The target is acyl carrier protein from Bacteroidota.

Target sequence: MNNSEKLLNVFSNALGIRKDKVNDQLAYQTFPQWDSISHMVLITELEDAFEIQLNDKDVLQMDTYSNVKSQLQKYNISFD

Starting nanobody (VHH), numbered sequentially rather than by an antibody scheme: EVQLVESGGGLVQPGGSLRLSCAASGFSISDIRRIGWVRRAPGKGEELVAYIRIPGSRTDYADSVKGRFTISADISKNTAYLQMNSLRVEDTAVYYCAKLVKEGGTVVIHWGQGTLVTVSS

Modelled complex:
């Protein structure tokens, strides 16, 4: 499974939404399904799926689907 | 069967302290990813307060409680604690214990019933 598909699965599971609803317009607290609680689940799923430990500063920048991808690149995770 | 039981809430004056406990059963330690606390203040949404990452035991706090609250865990007793010092009126909320547990290849959140903390003169 490539990193892009893995990321879609993580978002779908953590937010409780269909994968086709996951796109670059998805934003923290703009969509009701992405609130502080589902955000904690999302961060946990990211760490488990990609086998990393995210620091607080990077988590603070994970406020859109696109920004999550950008922060994960700091951890040597590419999306092609 | 998974059960989460919070205790330690109550009425306290500003500047006071409380210690919340969250006892849990029905989890394997290898499946626990995070143990933490969420609070809901009157008229507000849920706010993540503090959590411990497992494995690694790193603690994380909301900015509003840093330096005042301390989260800890006794893994052998499957119990987490929130020591709340220098309490302020804005800390008044129902506090929920939450555990994030890996189940069947995905992360699931388990909630307690909540314990009320009231900070008032």
């Amino acid at each position: 499974m490539n990193n892009s598909e893995k990321l879609l699965n993580v978002f779908s599971n953590a937010l409780g939404i269909r994968k086709d609803k996951v796109n670059d317009q998805l934003a923290y607290q703009t969509f009701p399904q992405w609130d502080s609680i589902s955000h904690m689940v999302l961060i946990t799923e990211l760490e488990d799926a990609f086998e990393i430990q995210l620091n607080d500063k990077d988590v603070l920048q994970m406020d859109t689907y696109s920004n999550v991808k950008s922060q994960l690149q700091k951890y040597n995770i590419s999306f092609d | 069967e998974v059960q989460l039981v919070e205790s330690g809430g109550g009425l306290v004056q500003p500047g006071g302290s409380l210690r919340l406990s969250c006892a849990a059963s029905g989890f394997s330690i290898s499946d626990i990813r995070r143990i933490g606390w969420v609070r809901r203040a009157p008229g507000k949404g849920e706010e993540l307060v503090a959590y411990i990452r497992i494995p690694g035991s790193r603690t994380d706090y909301a900015d509003s409680v840093k330096g005042r609250f301390t989260i800890s865990a006794d893994i052998s007793k499957n119990t987490a604690y929130l020591q709340m010092n220098s309490l302020r009126v804005e800390d008044t909320a129902v506090y929920y214990c939450a555990k994030l547990v890996k189940e069947g290849g995905t992360v699931v959140i388990h909630w307690g019933q909540g314990t009320l903390v009231t900070v008032s003169s």

Nothing here has been assayed: all structures and all effects on binding are a model's predictions.

## Mutant 1: p.Ile109Tyr

The CDR3 edit p.Ile109Tyr ranks far lower than the starting design, which serves as the first reference. Binder Ile109 only grazes the target's hydrophobic Ile37, Met40 and Val41, and with tyrosine in its place the nanobody cannot be reliably positioned. A large ring with a polar tip probably fits poorly beside this patch.

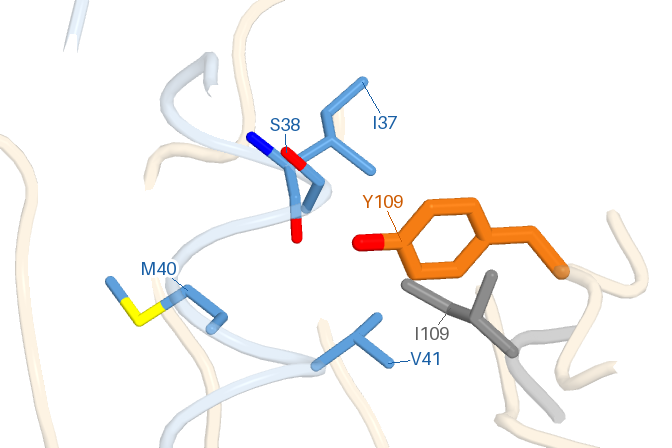
The p.Ile109Tyr site with target Ile37, Ser38, Met40 and Val41; close-ups show the old side chain in gray, the new one in orange and target residues in blue. Throughout, dashed lines are the polar contacts of just the one model drawn; the discussion ignores those that don't recur across predictions.

## Mutant 2: p.Arg33Tyr

With p.Arg33Tyr in CDR1, the design ranks lower and the reference stands. Binder Arg33 rests against target Thr44 and forms a salt bridge with Asp48. The mutant yields no dependable model of the complex, but tyrosine cannot supply that ion pair, so loss of the positive charge is a plausible cause.

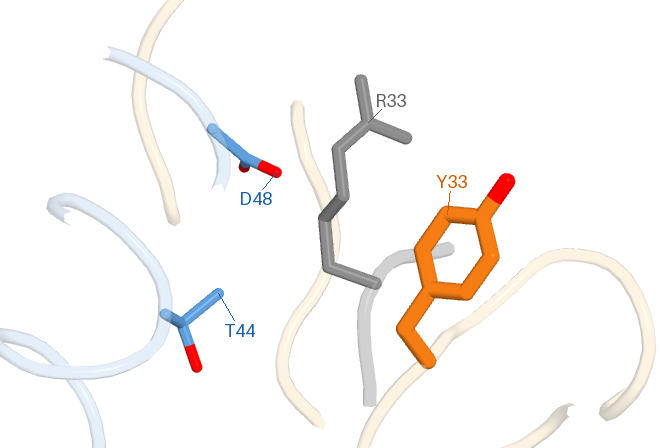
The p.Arg33Tyr site with target Thr44 and Asp48.

## Mutant 3: p.Arg34Tyr

The neighboring CDR1 edit, p.Arg34Tyr, ranks lower and is set aside. Binder Arg34 touches target Thr44, hydrogen-bonds to it and pairs with Glu47. How the tyrosine mutant would sit is uncertain. Its rigid ring may be too bulky here, or unable to present a hydrogen-bonding group to Thr44.

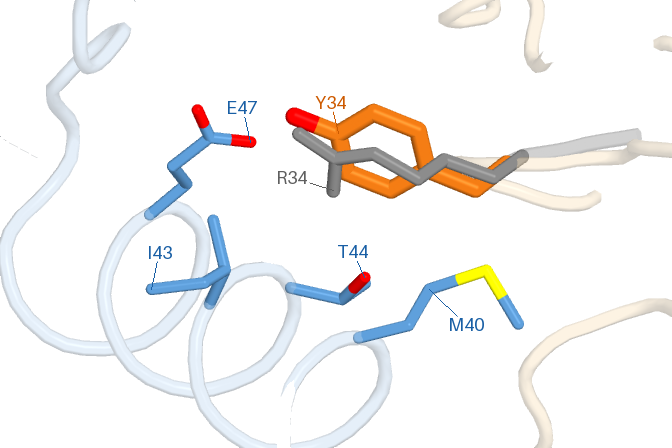
The p.Arg34Tyr mutant laid onto the reference pose, with target Met40, Ile43, Thr44 and Glu47.

## Mutant 4: p.Val107Ile

In CDR3, p.Val107Ile ranks higher and becomes the reference. Binder Val107 lies against Thr44 and Glu45 on a target helix and makes a backbone hydrogen bond to Glu45. Isoleucine keeps these contacts and also reaches target Asp48. The extra carbon appears to fill the space better while preserving valine's branch at the beta carbon.

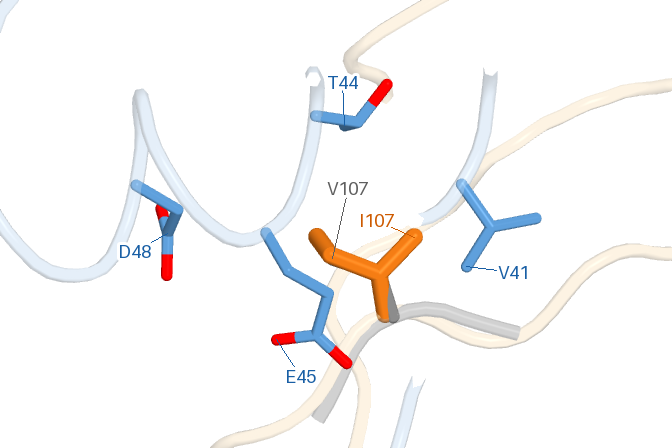
The p.Val107Ile site with target Val41, Thr44, Glu45 and Asp48.

## Mutant 5: p.Leu100Lys and p.Ile107Lys

Together, the CDR3 edits p.Leu100Lys and p.Ile107Lys rank far lower, and neither is kept. In the reference, binder Leu100 covers target Met40, Val41 and Thr44, while binder Ile107 covers Thr44, Glu45 and Asp48. No trustworthy bound arrangement emerges for the mutant. Although the target is acidic, burying charged groups at these packing positions is likely costly; the share of each edit is unknown.

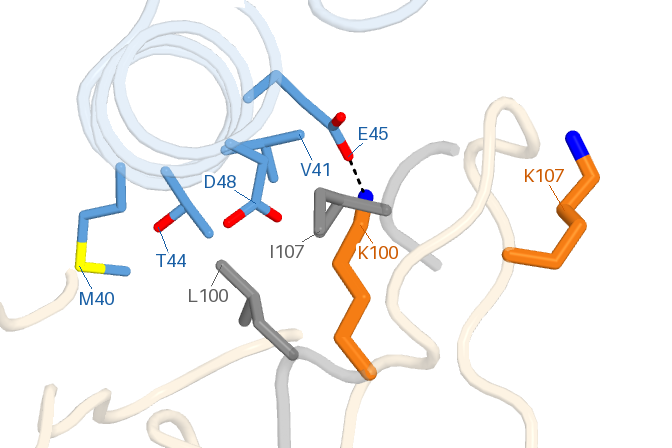
The p.Leu100Lys and p.Ile107Lys sites with target Met40, Val41, Thr44, Glu45 and Asp48.

## Mutant 6: p.Arg53Gln

The CDR2 edit p.Arg53Gln ranks about level with the reference, which is retained. Binder Arg53 forms a salt bridge with target Glu47 and a hydrogen bond to the backbone of Leu54 in a target loop. The new glutamine only brushes Glu47 and the target's own Gln53, while binder Ile109 gains contact with target Val41. The arginine's polar contacts thus seem dispensable, or their loss is offset.

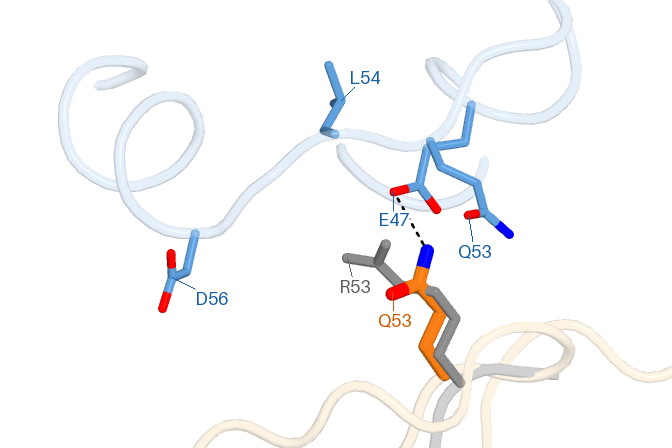
The binder's p.Arg53Gln site with target Glu47, Gln53, Leu54 and Asp56.

## Mutant 7: p.Arg53Ile

At the same position, p.Arg53Ile ranks lower and is not adopted. Isoleucine loses the bonds to target Glu47 and Leu54 and finds no lasting partner. Elsewhere, binder Ile109 gains target Val41, but binder Ile107 loses Asp48. Since glutamine gives up the same bonds without penalty, the likelier problem is a branched, nonpolar side chain in polar surroundings.

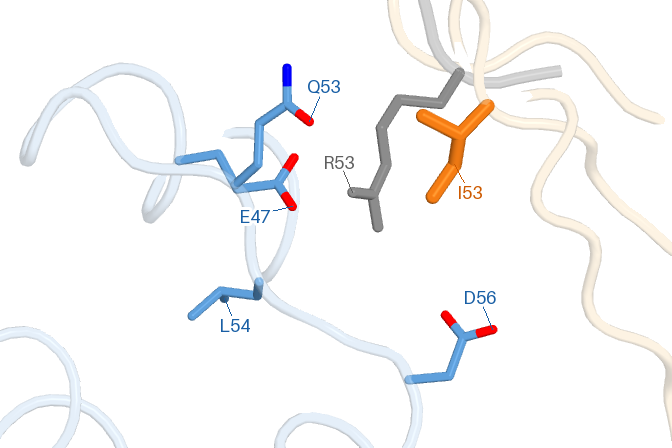
The binder's p.Arg53Ile site with target Glu47, Gln53, Leu54 and Asp56.

## Mutant 8: p.Ile107His

The mutant carrying p.Ile107His in CDR3 ranks lower, so isoleucine stays. Histidine preserves the packing on target Thr44, Glu45 and Asp48 and the backbone bond, and adds hydrogen bonds to both acids. Binder Leu48, Arg58 and Ile109 gain contacts with target Ser36, Glu47 and Val41, respectively, while binder Lys102 stops packing against Asp48. These contacts do not explain the drop; the new bonds may fail to repay the cost of stripping water from a polar ring.

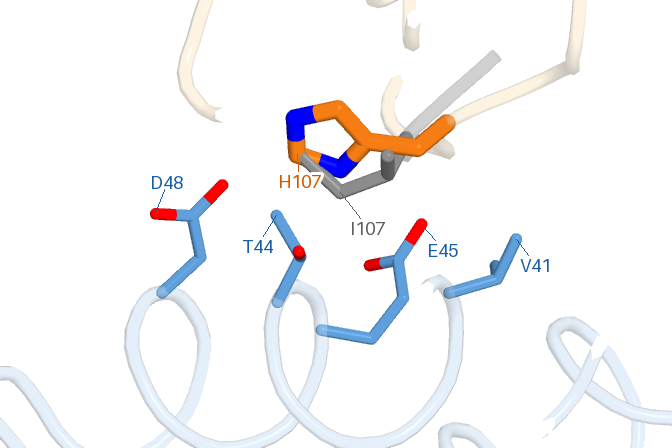
The p.Ile107His site with target Val41, Thr44, Glu45 and Asp48.

## Mutant 9: p.Arg33Lys and p.Thr106Arg

Combining p.Arg33Lys in CDR1 with p.Thr106Arg in CDR3 gives a higher-ranking design, and both edits enter the reference. Binder Lys33 retains arginine's contact with target Thr44 and its salt bridge to Asp48. Binder position 106 trades a hydrogen bond to target Glu45 for packing against Asn13 and a hydrogen bond to that residue's backbone. Binder Ile107 and Ile109 both pick up target Val41. The contacts change more at position 106, but neither edit is tested alone, so the gain belongs to the pair.

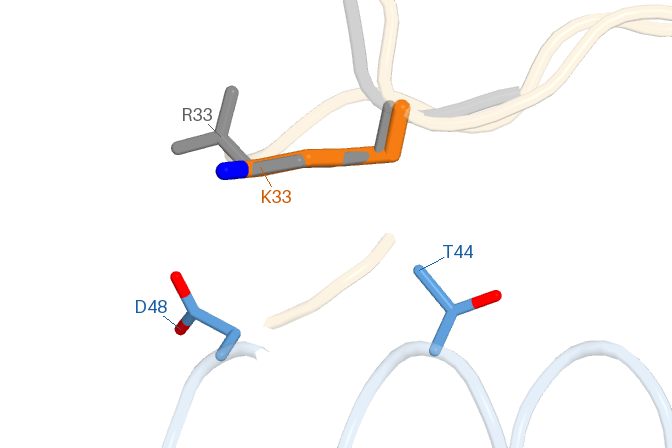
The p.Arg33Lys site with target Thr44 and Asp48.

## Mutant 10: p.Tyr51Glu

Introducing p.Tyr51Glu in CDR2 leaves the rank essentially unchanged, and the reference stays as it is. Both tyrosine and glutamate lie against target Met40, although binder Arg34 loses its own contact with that residue. Glutamate's methylene groups can presumably stand in for the ring, suggesting that this contact does not require an aromatic side chain.

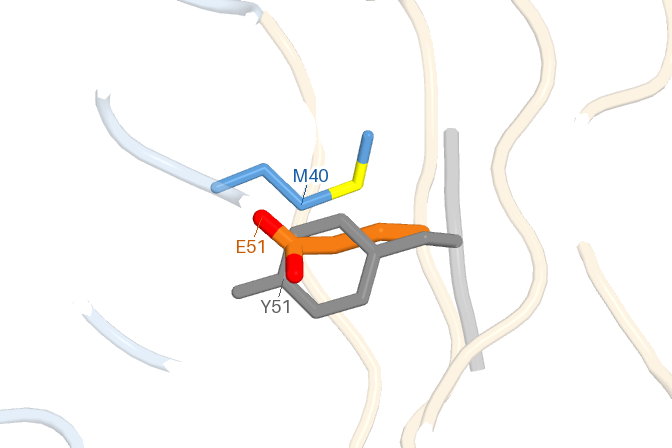
The p.Tyr51Glu site with target Met40.

## Mutant 11: p.Ile107Leu

The CDR3 edit p.Ile107Leu ranks far lower and is discarded. Leucine still meets target Thr44 and Glu45, but loses Val41 and the backbone hydrogen bond to Glu45. A new salt bridge from binder Arg58 to target Glu47 does not compensate. Leucine and isoleucine are isomers, so the result points to shape: moving the branch one carbon outward may unseat this part of the loop.

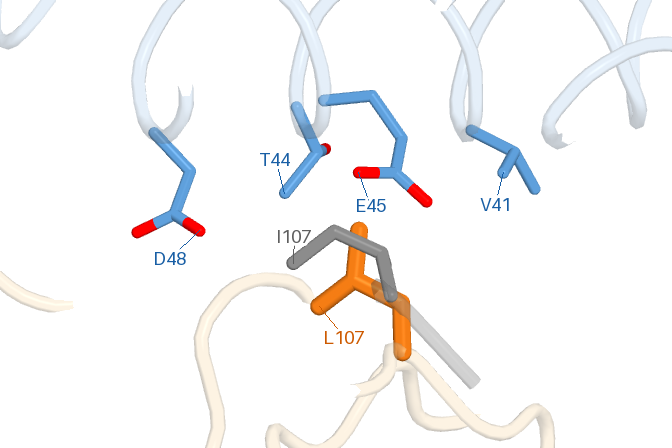
The p.Ile107Leu site with target Val41, Thr44, Glu45 and Asp48.

## Mutant 12: p.Arg34Asn

With p.Arg34Asn in CDR1, the mutant ranks on a par with the reference and does not replace it. Asparagine keeps the hydrogen bond to target Thr44 but gives up the Met40 contact and the Glu47 salt bridge. Meanwhile, binder Arg58 pairs with Glu47 and touches target Gln53, and binder Arg53 pairs with target Asp56. Nearby arginines may cover for the missing charge, making a small hydrogen-bonding residue acceptable where tyrosine is not.

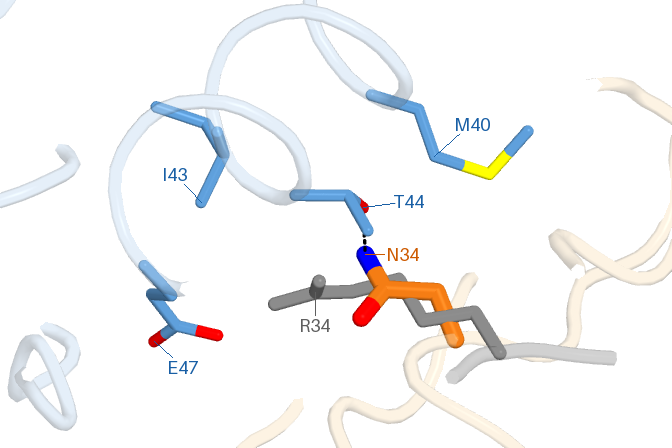
The p.Arg34Asn site with target Met40, Ile43, Thr44 and Glu47.

## Mutant 13: p.Lys102Arg and p.Arg106Glu

The CDR3 pair p.Lys102Arg and p.Arg106Glu ranks far lower, leaving the reference in place. Binder Arg102 keeps lysine's packing and salt bridge with target Asp48 and adds a bridge to Glu45. Binder Glu106 loses the hold on target Asn13 and only skims Glu45, and binder Arg34 loses target Met40. Giving up Asn13 while bringing one acid near another could account for the drop, but the two edits are not separated.

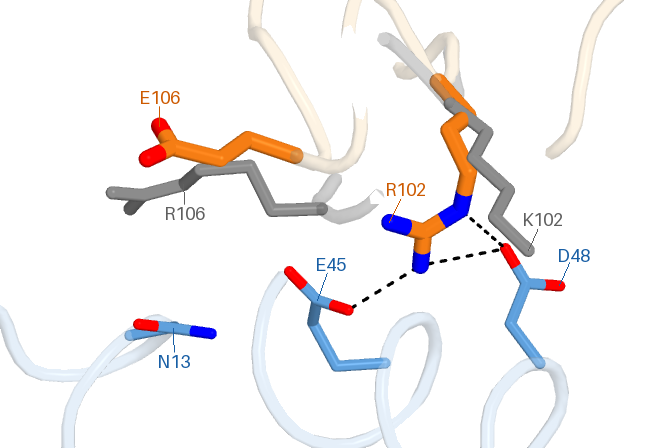
The p.Lys102Arg and p.Arg106Glu sites with target Asn13, Glu45 and Asp48.

## Mutant 14: p.Ile32Val

In CDR1, p.Ile32Val ranks higher and is carried forward in the reference. Neither isoleucine nor valine makes a persistent contact with the target here, so the contacts offer no explanation. The smaller side chain might alter how the loop settles and presents binder Lys33 and Arg34, though this is conjecture.

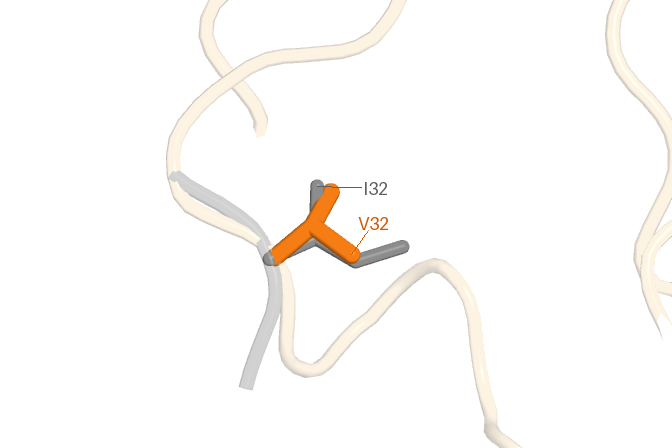
The p.Ile32Val site, with no target residue near enough to be drawn.

## Mutant 15: p.Ile107Ala

The design with p.Ile107Ala in CDR3 ranks far lower and is dropped. Alanine keeps the backbone hydrogen bond and packing with target Glu45 but no longer reaches Val41 or Thr44. Binder Lys102 gains a salt bridge to Glu45, and binder Arg53 loses contact with target Gln53. The backbone bond appears insufficient without a side chain that fills the adjacent helix surface.

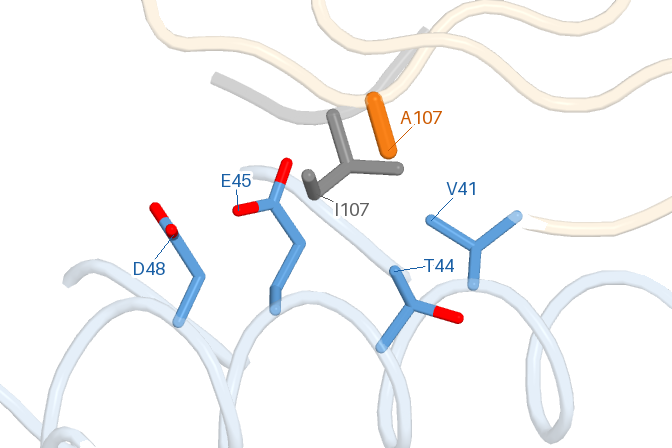
The p.Ile107Ala site with target Val41, Thr44, Glu45 and Asp48.

## Mutant 16: p.Tyr51Glu

Made in the reference that now contains Val32, the CDR2 edit p.Tyr51Glu ranks higher and is adopted. Glutamate again takes over tyrosine's contact with target Met40, and no other contact changes to explain the gain. The same edit is neutral in mutant 10, which differs only at binder position 32. Its effect may depend on that background, or partly reflect variation between predictions.

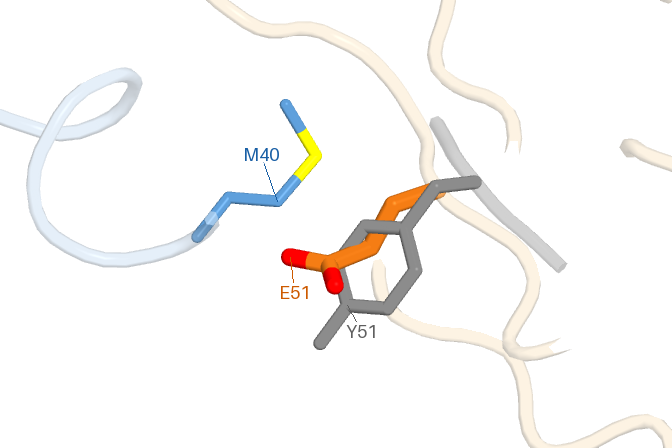
The p.Tyr51Glu site with target Met40.

## Mutant 17: p.Arg53Trp

With p.Arg53Trp in CDR2, the design ranks far lower and the reference holds. Binder Arg53 pairs with target Glu47, lies against target Gln53 and hydrogen-bonds to the Leu54 backbone. Tryptophan retains only a glancing contact with Glu47. Taken with the glutamine and isoleucine mutants, this suggests that the site accepts flexible polar side chains and disfavors hydrophobic ones, especially a bulky ring.

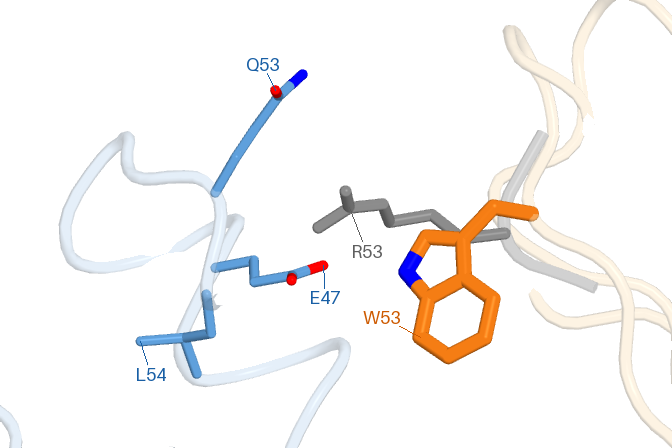
The binder's p.Arg53Trp site with target Glu47, Gln53 and Leu54.

## Overall design and target preferences

The best design is mutant 16, which carries p.Ile32Val, p.Arg33Lys, p.Tyr51Glu, p.Thr106Arg and p.Val107Ile. It ranks far higher than the start, and its interface is modelled with confidence.

Final sequence: EVQLVESGGGLVQPGGSLRLSCAASGFSISDVKRIGWVRRAPGKGEELVAEIRIPGSRTDYADSVKGRFTISADISKNTAYLQMNSLRVEDTAVYYCAKLVKEGGRIVIHWGQGTLVTVSS

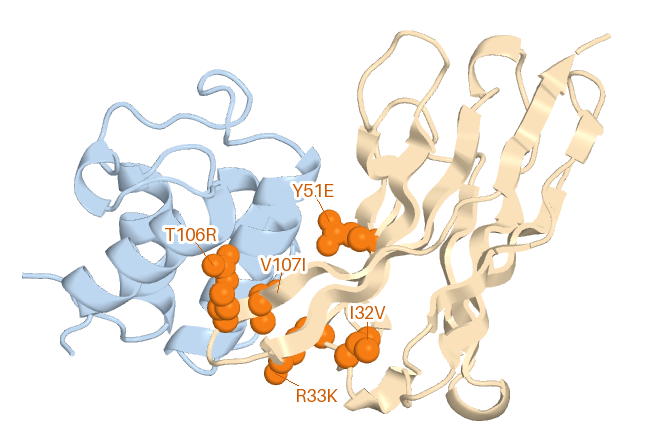
The whole final complex, with the target in pale blue, the binder in pale orange and side chains that differ from the start as orange spheres.

The predictions favor a binder that lays aliphatic CDR3 side chains along the target's helical surface: Leu100 on Met40, Val41 and Thr44, Ile109 on Val41, and Ile107 on Val41, Thr44, Glu45 and Asp48. Position 107 does best with isoleucine, ahead of valine and histidine and far ahead of leucine and alanine. The binder's framework residues Val38 and Trp111 cover target Ile37, and its Leu48 meets target Ser36 and Met40, although these positions are not varied.

Around this core, the predictions favor basic or polar side chains. Binder Lys33 and Lys102 pair with target Asp48, binder Arg34 and Arg53 with Glu47, and binder Arg58 with Asp56, while binder Arg106 reaches Asn13. Not every charge seems necessary, since asparagine at 34 and glutamine at 53 are each tolerated. Valine at 32, and glutamate at 51 alongside it, are preferred for reasons the contacts leave open.

Changes to avoid for predicted binding are tyrosine at binder positions 33, 34 or 109, hydrophobic residues at 53, lysines at 100 and 107 together, and glutamate at 106 combined with arginine at 102.